Mutating a minibinder against a SnoaL-like protein

The target was a SnoaL-like domain-containing protein from Euzebya, or possibly one domain of it.

Target sequence: MSDPTHEAVETLVHALNHGGLPEILDAFTDDAVFSSDGGIASGRHELAALFDGTLEEPRPRMILRHTERDGNVLHCRATRRFTISDGEQAIGHDVEIRCVFTVVEGAVARVVVDPIQ

Starting binder sequence: SLKRTLKIAKKSLRGVFKKKREIGEKILDIVAEVIEENPDDKEKTIKEIKEKLNSEGVSVSDLNNPIIQSAIYFVLAKNGFSPEDLPELIKDER

Computed backbone of the complex, before any changes:
């Protein structure tokens, strides 16, 4: 099928939603950069530290809503769905974000996340 | 209980950068403290949370962090607040 840029991004999103830390790190290039309003994580060590804290279930889900490819760059609108549970009740909170993914050699080299106003 | 709710909400902050985690915990402590002080008046409680967050120097940028917002909303929802109370809490009043 498919567009290698989309495939690399979908691999990362699937790993974020369902995988372990090895799967997440393998979806990034070795020198990848994750950038957001809260800071920048660069390279496998910093990315591991950032994402290790997100693996406990129920974990946040990233849901791509609209994607637009420009070469090796994928521009996305996405929903981040946060669920927090006390074991009896789960409370959900959805946040709309804009993500830009840059793909190199079949893996994600750069992610920029911005909130949508 | 509010203490248990607060513990769970703070645990949810593990996914943010360290400096945001510390600010998020401070915000959650303030939210819980004001809720405990005003058990029966939700409108007064939201107003007082806003006032205390402002007086403690909490920035709009910190309140716009989505993981922090989710944790705030969890505490609010578990204590009977409605979905509309979160936007009111984080609204920028210039």
């Amino acid at each position: 099928m498919s567009d290698p840029t989309h495939e690399a991004v979908e691999t990362l999103v699937h790993a974020l939603n369902h995988g372990g830390l090895p799967e997440i790190l393998d979806a990034f290039t070795d020198d990848a950069v994750f950038s957001s309003d809260g800071g920048i994580a660069s390279g496998r060590h910093e990315l591991a530290a950032l994402f290790d804290g997100t693996l406990e279930e129920p974990r946040p889900r990233m849901i791509l809503r609209h994607t637009e490819r420009d070469g090796n760059v994928l521009h996305c609108r996405a929903t981040r769905r946060f669920t927090i549970s006390d074991g009896e009740q789960a409370i959900g909170h959805d946040v709309e974000i804009r993500c830009v993914f840059t793909v190199v050699e079949g893996a994600v080299a750069r992610v920029v996340v911005d909130p949508i106003q | 209980s509010l203490k248990r709710t607060l513990k769970i909400a703070k645990k949810s902050l593990r996914g943010v950068f360290k400096k945001k985690r510390e600010i998020g915990e401070k915000i959650l402590d303030i939210v819980a403290e004001v809720i405990e002080e005003n058990p029966d008046d939700k409108e007064k409680t939201i107003k007082e949370i806003k006032e205390k967050l402002n007086s403690e120097g909490v920035s709009v940028s910190d309140l716009n962090n989505p993981i922090i917002q989710s944790a705030i909303y969890f505490v609010l929802a578990k204590n009977g607040f409605s979905p509309e109370d979160l936007p009111e809490l984080i609204k920028d009043e210039r």

All structures and binding changes described here were predicted by computer, and none was measured.

The first trial paired Arg14Asn with Ser70Gly. The binder's Arg14, in a loop, lay against the target's Gly53 and formed a salt bridge with Glu56, while Ser70, in the fifth helix, rested on the target's Phe82 and His93. Predicted binding was reduced, so the starting design remained the template, the base for further mutations. Asn14 lost the salt bridge and Gly70 only grazed the target's Ile84 and His93. Either loss could have mattered.

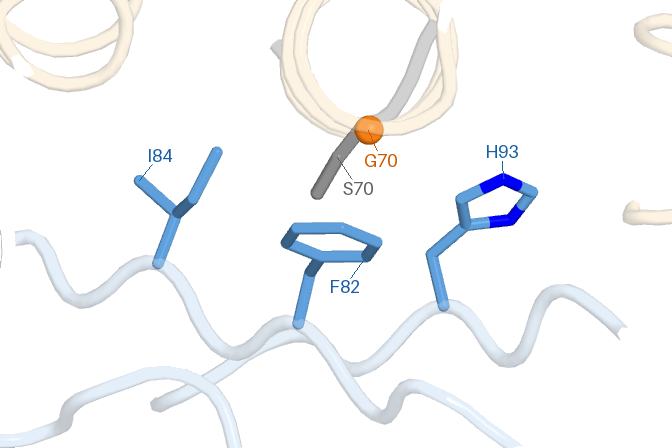
Ser70Gly beside target Phe82, Ile84 and His93, with the old side chain in gray, the new in orange and target residues in blue. Each close-up shows one of several predicted models, with close polar atoms joined by dashes; the text follows the consensus of the predictions, so the two can differ.

The next trial combined Ser70Gly with Asn65Ile, at a binder loop position that had no lasting contact with the target. Predicted binding was essentially unchanged, and the template stayed. Ile65 also stood clear of the target, and Gly70 again made little contact. The binder's Gln69, however, now leaned on and hydrogen-bonded to the target's His93, which may have made up for the missing serine.

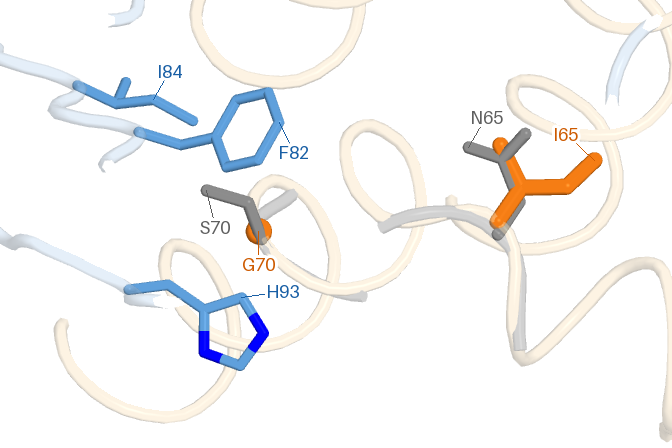
Ser70Gly and Asn65Ile, with target Phe82, Ile84 and His93.

Arg14Asn was then joined by Ser70Pro, again replacing the binder's links to the target's Glu56 and to Phe82 and His93. This design underperformed in silico and could not be placed reliably on the target. Proline lacks the backbone NH that helices use for hydrogen bonding, so it may have distorted the fifth helix, though it was not tested alone.

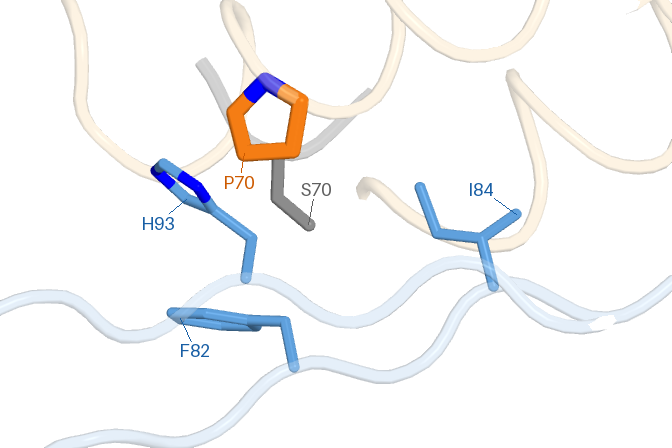
Ser70Pro, with target Phe82, Ile84 and His93.

Arg14Asn by itself swapped the partner of the target's Glu56 for a shorter, neutral residue. Predicted binding held about level, and the mutation was not kept. Asn14 merely brushed the target's Gly53. The salt bridge therefore seemed dispensable, which pointed to position 70, alone or in combination, as the trouble in the earlier Arg14Asn pairs.

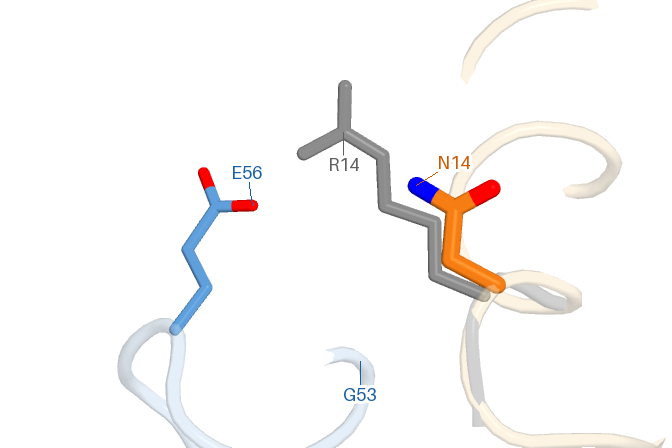
Arg14Asn, with target Gly53 and Glu56.

Phe17Asn and Phe74Met came together. The binder's Phe17 reached from its loop to the target's Gly38, Gly39, Ile40 and Leu50, and Phe74, in the fifth helix, covered the target's Ile84 and Ile91. Predicted binding was sharply reduced, and no dependable complex emerged. Flat rings suit glycine-rich and aliphatic surfaces, so losing them probably removed important hydrophobic packing, but the two effects could not be separated.

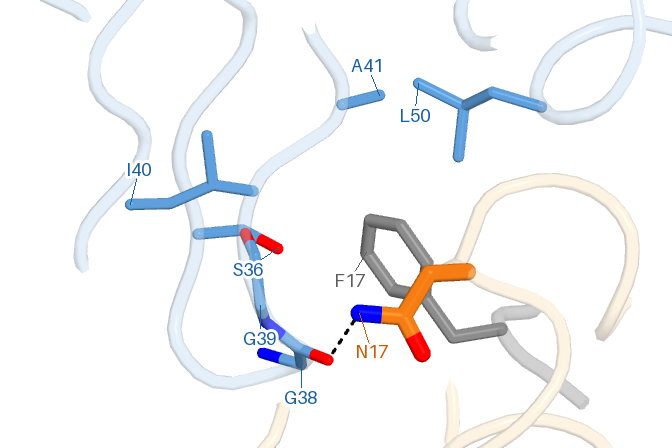
Phe17Asn, with target Ser36, Gly38, Gly39, Ile40, Ala41 and Leu50.

Ile8Ala shortened a side chain in the binder's first helix that touched the target's Asp86. It made no appreciable difference to predicted binding and was set aside. Ala8 still touched Asp86. The binder's Arg4 traded its hydrogen bond and salt bridge with Asp86 for a salt bridge with the target's Glu88, and Ser70 gained a hydrogen bond to His93. These shifts may have balanced out.

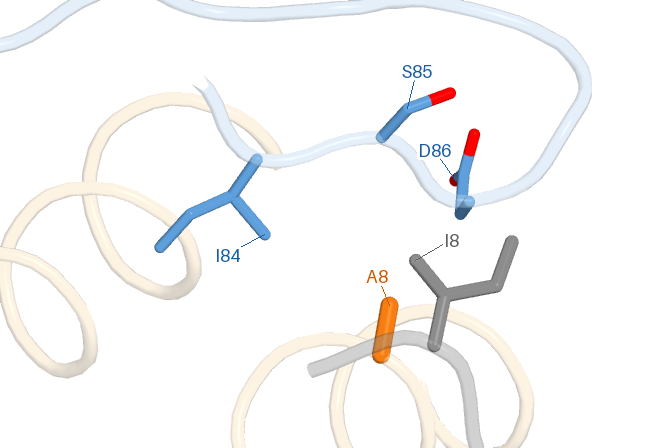
Ile8Ala, with target Ile84, Ser85 and Asp86.

Ile8Val trimmed the same neighbor of the target's Asp86 by a single carbon. In silico it matched the template, which was retained. Val8 kept the contact. As with alanine, bulk seemed to count for little here, plausibly because an aspartate offers little hydrophobic surface.

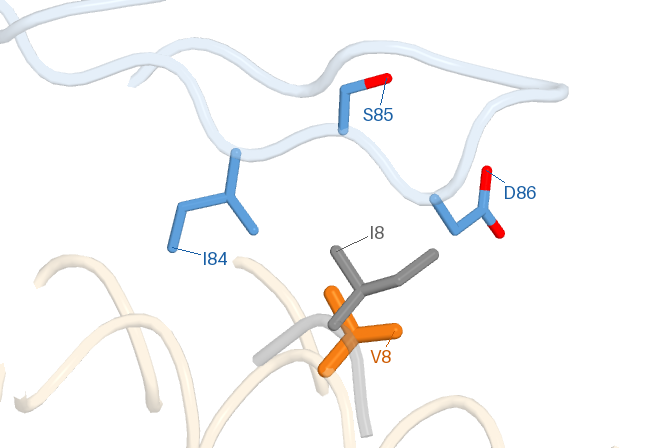
Ile8Val, with target Ile84, Ser85 and Asp86.

Another trial combined Arg14Asn, which removed the partner of the target's Glu56, with Gly15Lys, at a loop residue that skimmed the target's Leu50, Gly53 and Thr54. Predicted binding was about the same, and neither mutation was carried forward. Asn14 made no persistent contact, Lys15 lay against the target's Pro60, and the binder's Gln69 again engaged His93. Since Arg14Asn alone had been neutral, the lysine apparently added little.

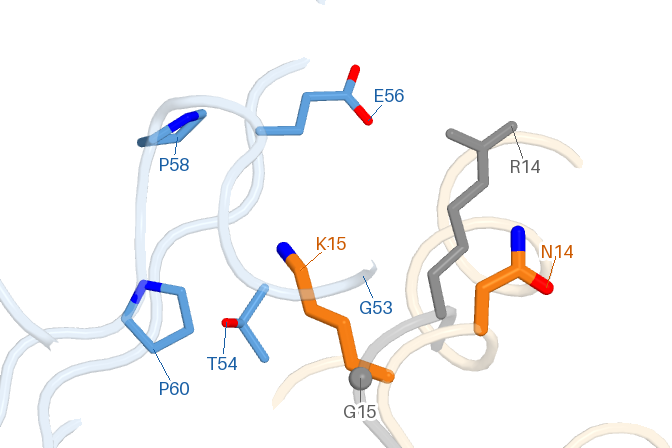
Gly15Lys and Arg14Asn, with target Gly53, Thr54, Glu56, Pro58 and Pro60.

Arg4Lys was tried with Ser70Trp. Arg4, in the binder's first helix, held the target's Asp86 through a salt bridge and a hydrogen bond to its backbone, and Ser70 sat against Phe82 and His93. The pair underperformed badly in silico, leaving the binder's position uncertain. Lysine keeps the positive charge, so the bulky tryptophan was the likelier cause, though the trial did not isolate it.

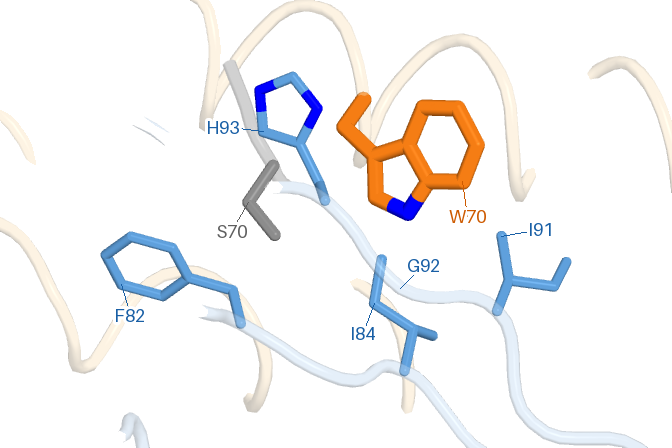
Ser70Trp, with target Phe82, Ile84, Ile91, Gly92 and His93.

Lys11Ala and Phe17His changed a first-helix residue with no regular target contact and the ring lying over the target's Gly38, Gly39, Ile40 and Leu50. Predicted binding was reduced, with no trustworthy model of the complex. Histidine is smaller and more polar than phenylalanine and may have suited that patch poorly, although the loss of Lys11 could also have contributed.

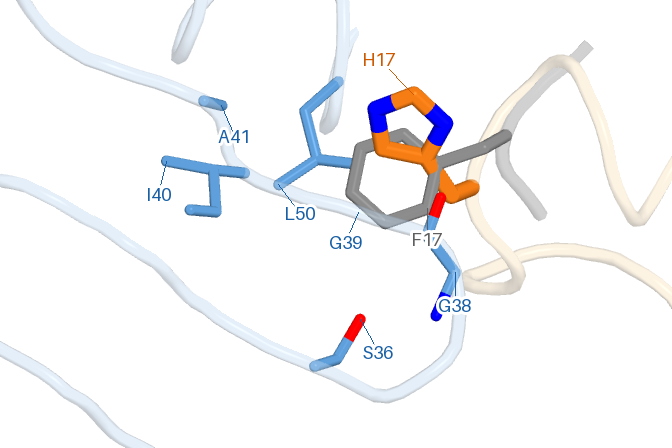
Phe17His, with target Ser36, Gly38, Gly39, Ile40, Ala41 and Leu50.

Asn64Arg and Asn65Ile altered neighbors at the end of the binder's fourth helix and in the following loop, neither of which consistently touched the target. Predicted binding was greatly improved, and this design became the template. Arg64 reached the target's Gln117, Ile65 remained out of contact, and the binder's Gln69 hydrogen-bonded to His93. These modest additions did not fully explain the gain. The pair may have steadied the lead-in to the fifth helix, and neither mutation could be credited alone.

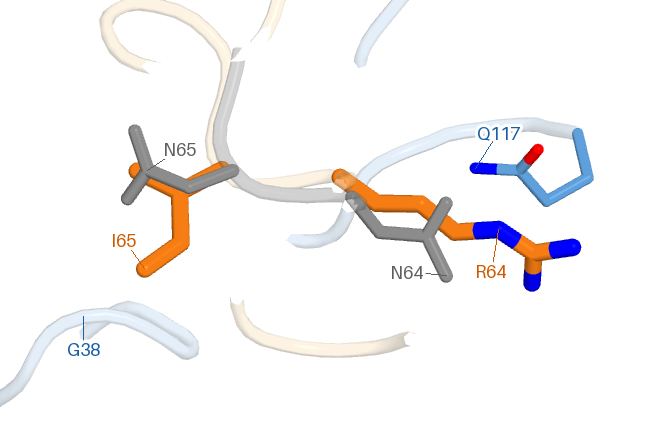
Asn64Arg and Asn65Ile, with target Gly38 and Gln117.

On that template, Ile67Asp put an acid in the binder's fifth helix where isoleucine had rested on the target's Phe82. It outperformed the template in silico and took its place. Asp67 kept the Phe82 contact and added a salt bridge with the target's Arg80, although the binder's Arg4 lost its salt bridge with Asp86. The position apparently lay at the edge of the hydrophobic patch, where a negative charge could find a partner.

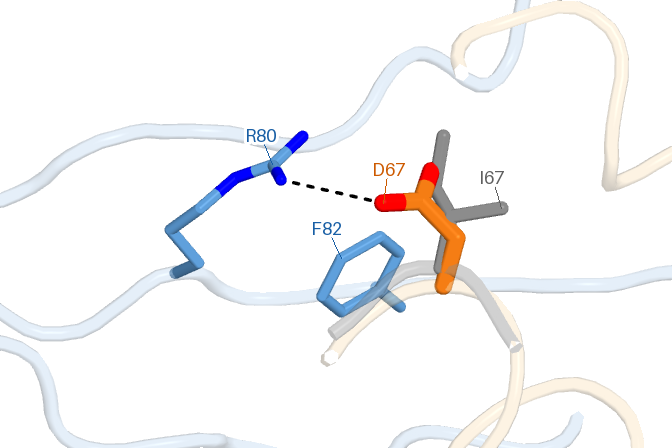
Ile67Asp, with target Arg80 and Phe82.

Gly15Ile placed a branched side chain in the binder loop that passed lightly over the target's Leu50, Gly53 and Thr54. Predicted binding was reduced, and the mutation was dropped. Ile15 found no stable contact. Arg14 gave up its Glu56 salt bridge for hydrogen bonds to the backbone of the target's Glu56 and Pro58, while the binder's Phe17 and Leu86 lost touch with Ala41 and His93, respectively. Because lysine had been tolerated on the earlier template, branching near the backbone, more than size, may have upset the loop.

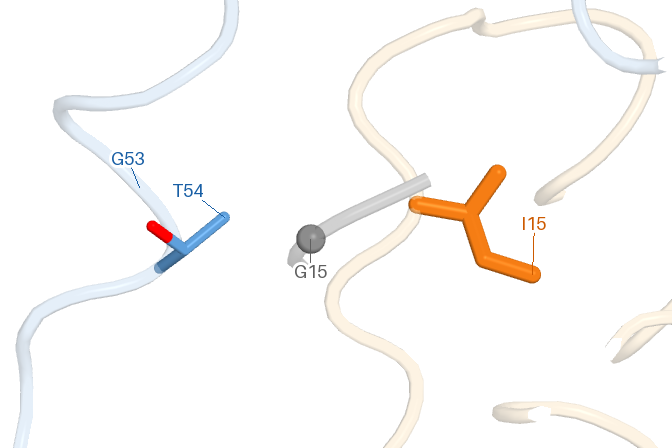
Gly15Ile, with target Gly53 and Thr54.

Ser70Asp introduced a charge at the binder position facing the target's Phe82 and His93. The result was a large reduction in predicted binding, and the template stood. Asp70 formed a salt bridge with the target's Arg80 and a hydrogen bond to His93, but the binder's Pro66 and Asp67 came away from Phe82, and Arg14 lost its Glu56 salt bridge. Partly burying a charge one helical turn from Asp67 probably cost more than the new bonds returned.

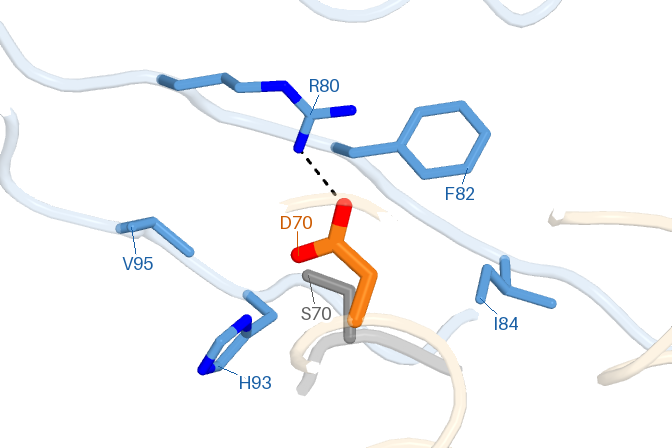
Ser70Asp, with target Arg80, Phe82, Ile84, His93 and Val95.

Ser70Gly, now alone, removed the side chain that met the target's Phe82 and His93. It underperformed the template in silico and was not adopted. Gly70 was left in faint contact with Ile84 and His93. The binder's Arg4 regained its Asp86 salt bridge and Lys78 reached Ile91, but these evidently did not compensate. Lost packing and glycine's weak helix preference were both plausible causes.

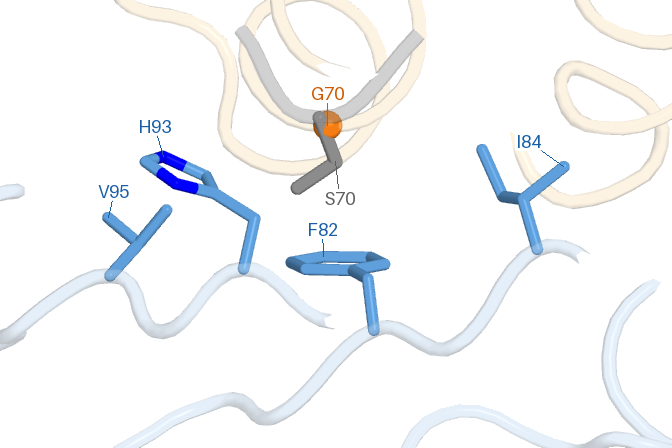
Ser70Gly, with target Phe82, Ile84, His93 and Val95.

Ser70Tyr set an aromatic ring at that same spot against the target's Phe82 and His93. Predicted binding was strongly reduced, and no convincing bound arrangement was found. Together with the tryptophan trial, this suggested there was too little room for a large ring.

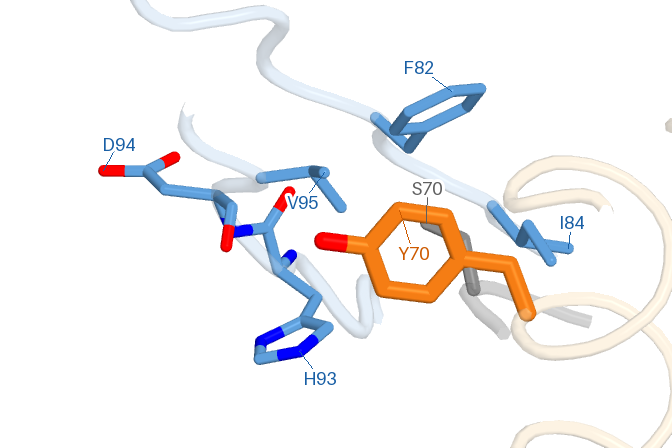
Ser70Tyr, with target Phe82, Ile84, His93, Asp94 and Val95.

The best design overall carried Asn64Arg, Asn65Ile and Ile67Asp. It far outperformed the starting binder in silico, and its interface was predicted with confidence.

Final binder sequence: SLKRTLKIAKKSLRGVFKKKREIGEKILDIVAEVIEENPDDKEKTIKEIKEKLNSEGVSVSDLRIPDIQSAIYFVLAKNGFSPEDLPELIKDER

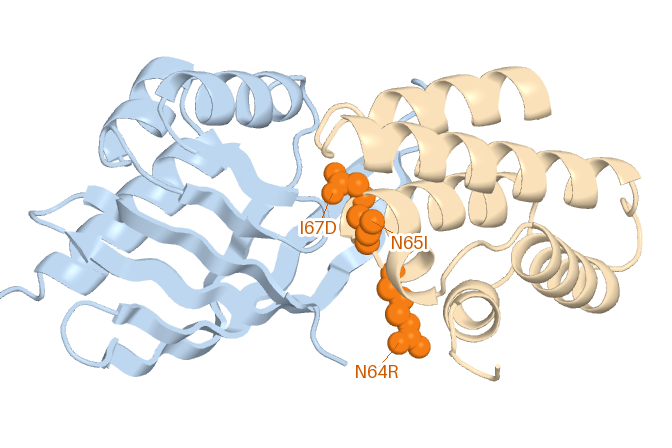
The final complex, with the target in pale blue, the binder in pale orange and the side chains that differ from the start as orange spheres.

For this target, the predictions favored a helix laid across the strand residues Phe82, Ile84, Ile91, His93 and Val95. The binder's Pro66, Tyr73, Phe74 and Ala77 supplied largely hydrophobic packing there, and Phe17 covered a second patch around the target's Gly38 to Ala41 and Leu50. Designs that replaced Phe17 with polar residues fared poorly, though always alongside another mutation. Binder position 70 did best with small, neutral serine, and position 67 with an aspartate facing the target's Arg80. Arg64 and Ile65 were favored as a pair, although neither was a steady contact in the final model.

Around the edges, the binder's Gln69 hydrogen-bonded to the target's His93, Arg4 and Lys78 met Asp86, and Lys11 and Arg14 paired with Glu56. Positions 8 and 14 tolerated smaller residues without a predicted gain. The predictions argued against isoleucine at binder position 15, and against glycine, aspartate, large rings and probably proline at position 70.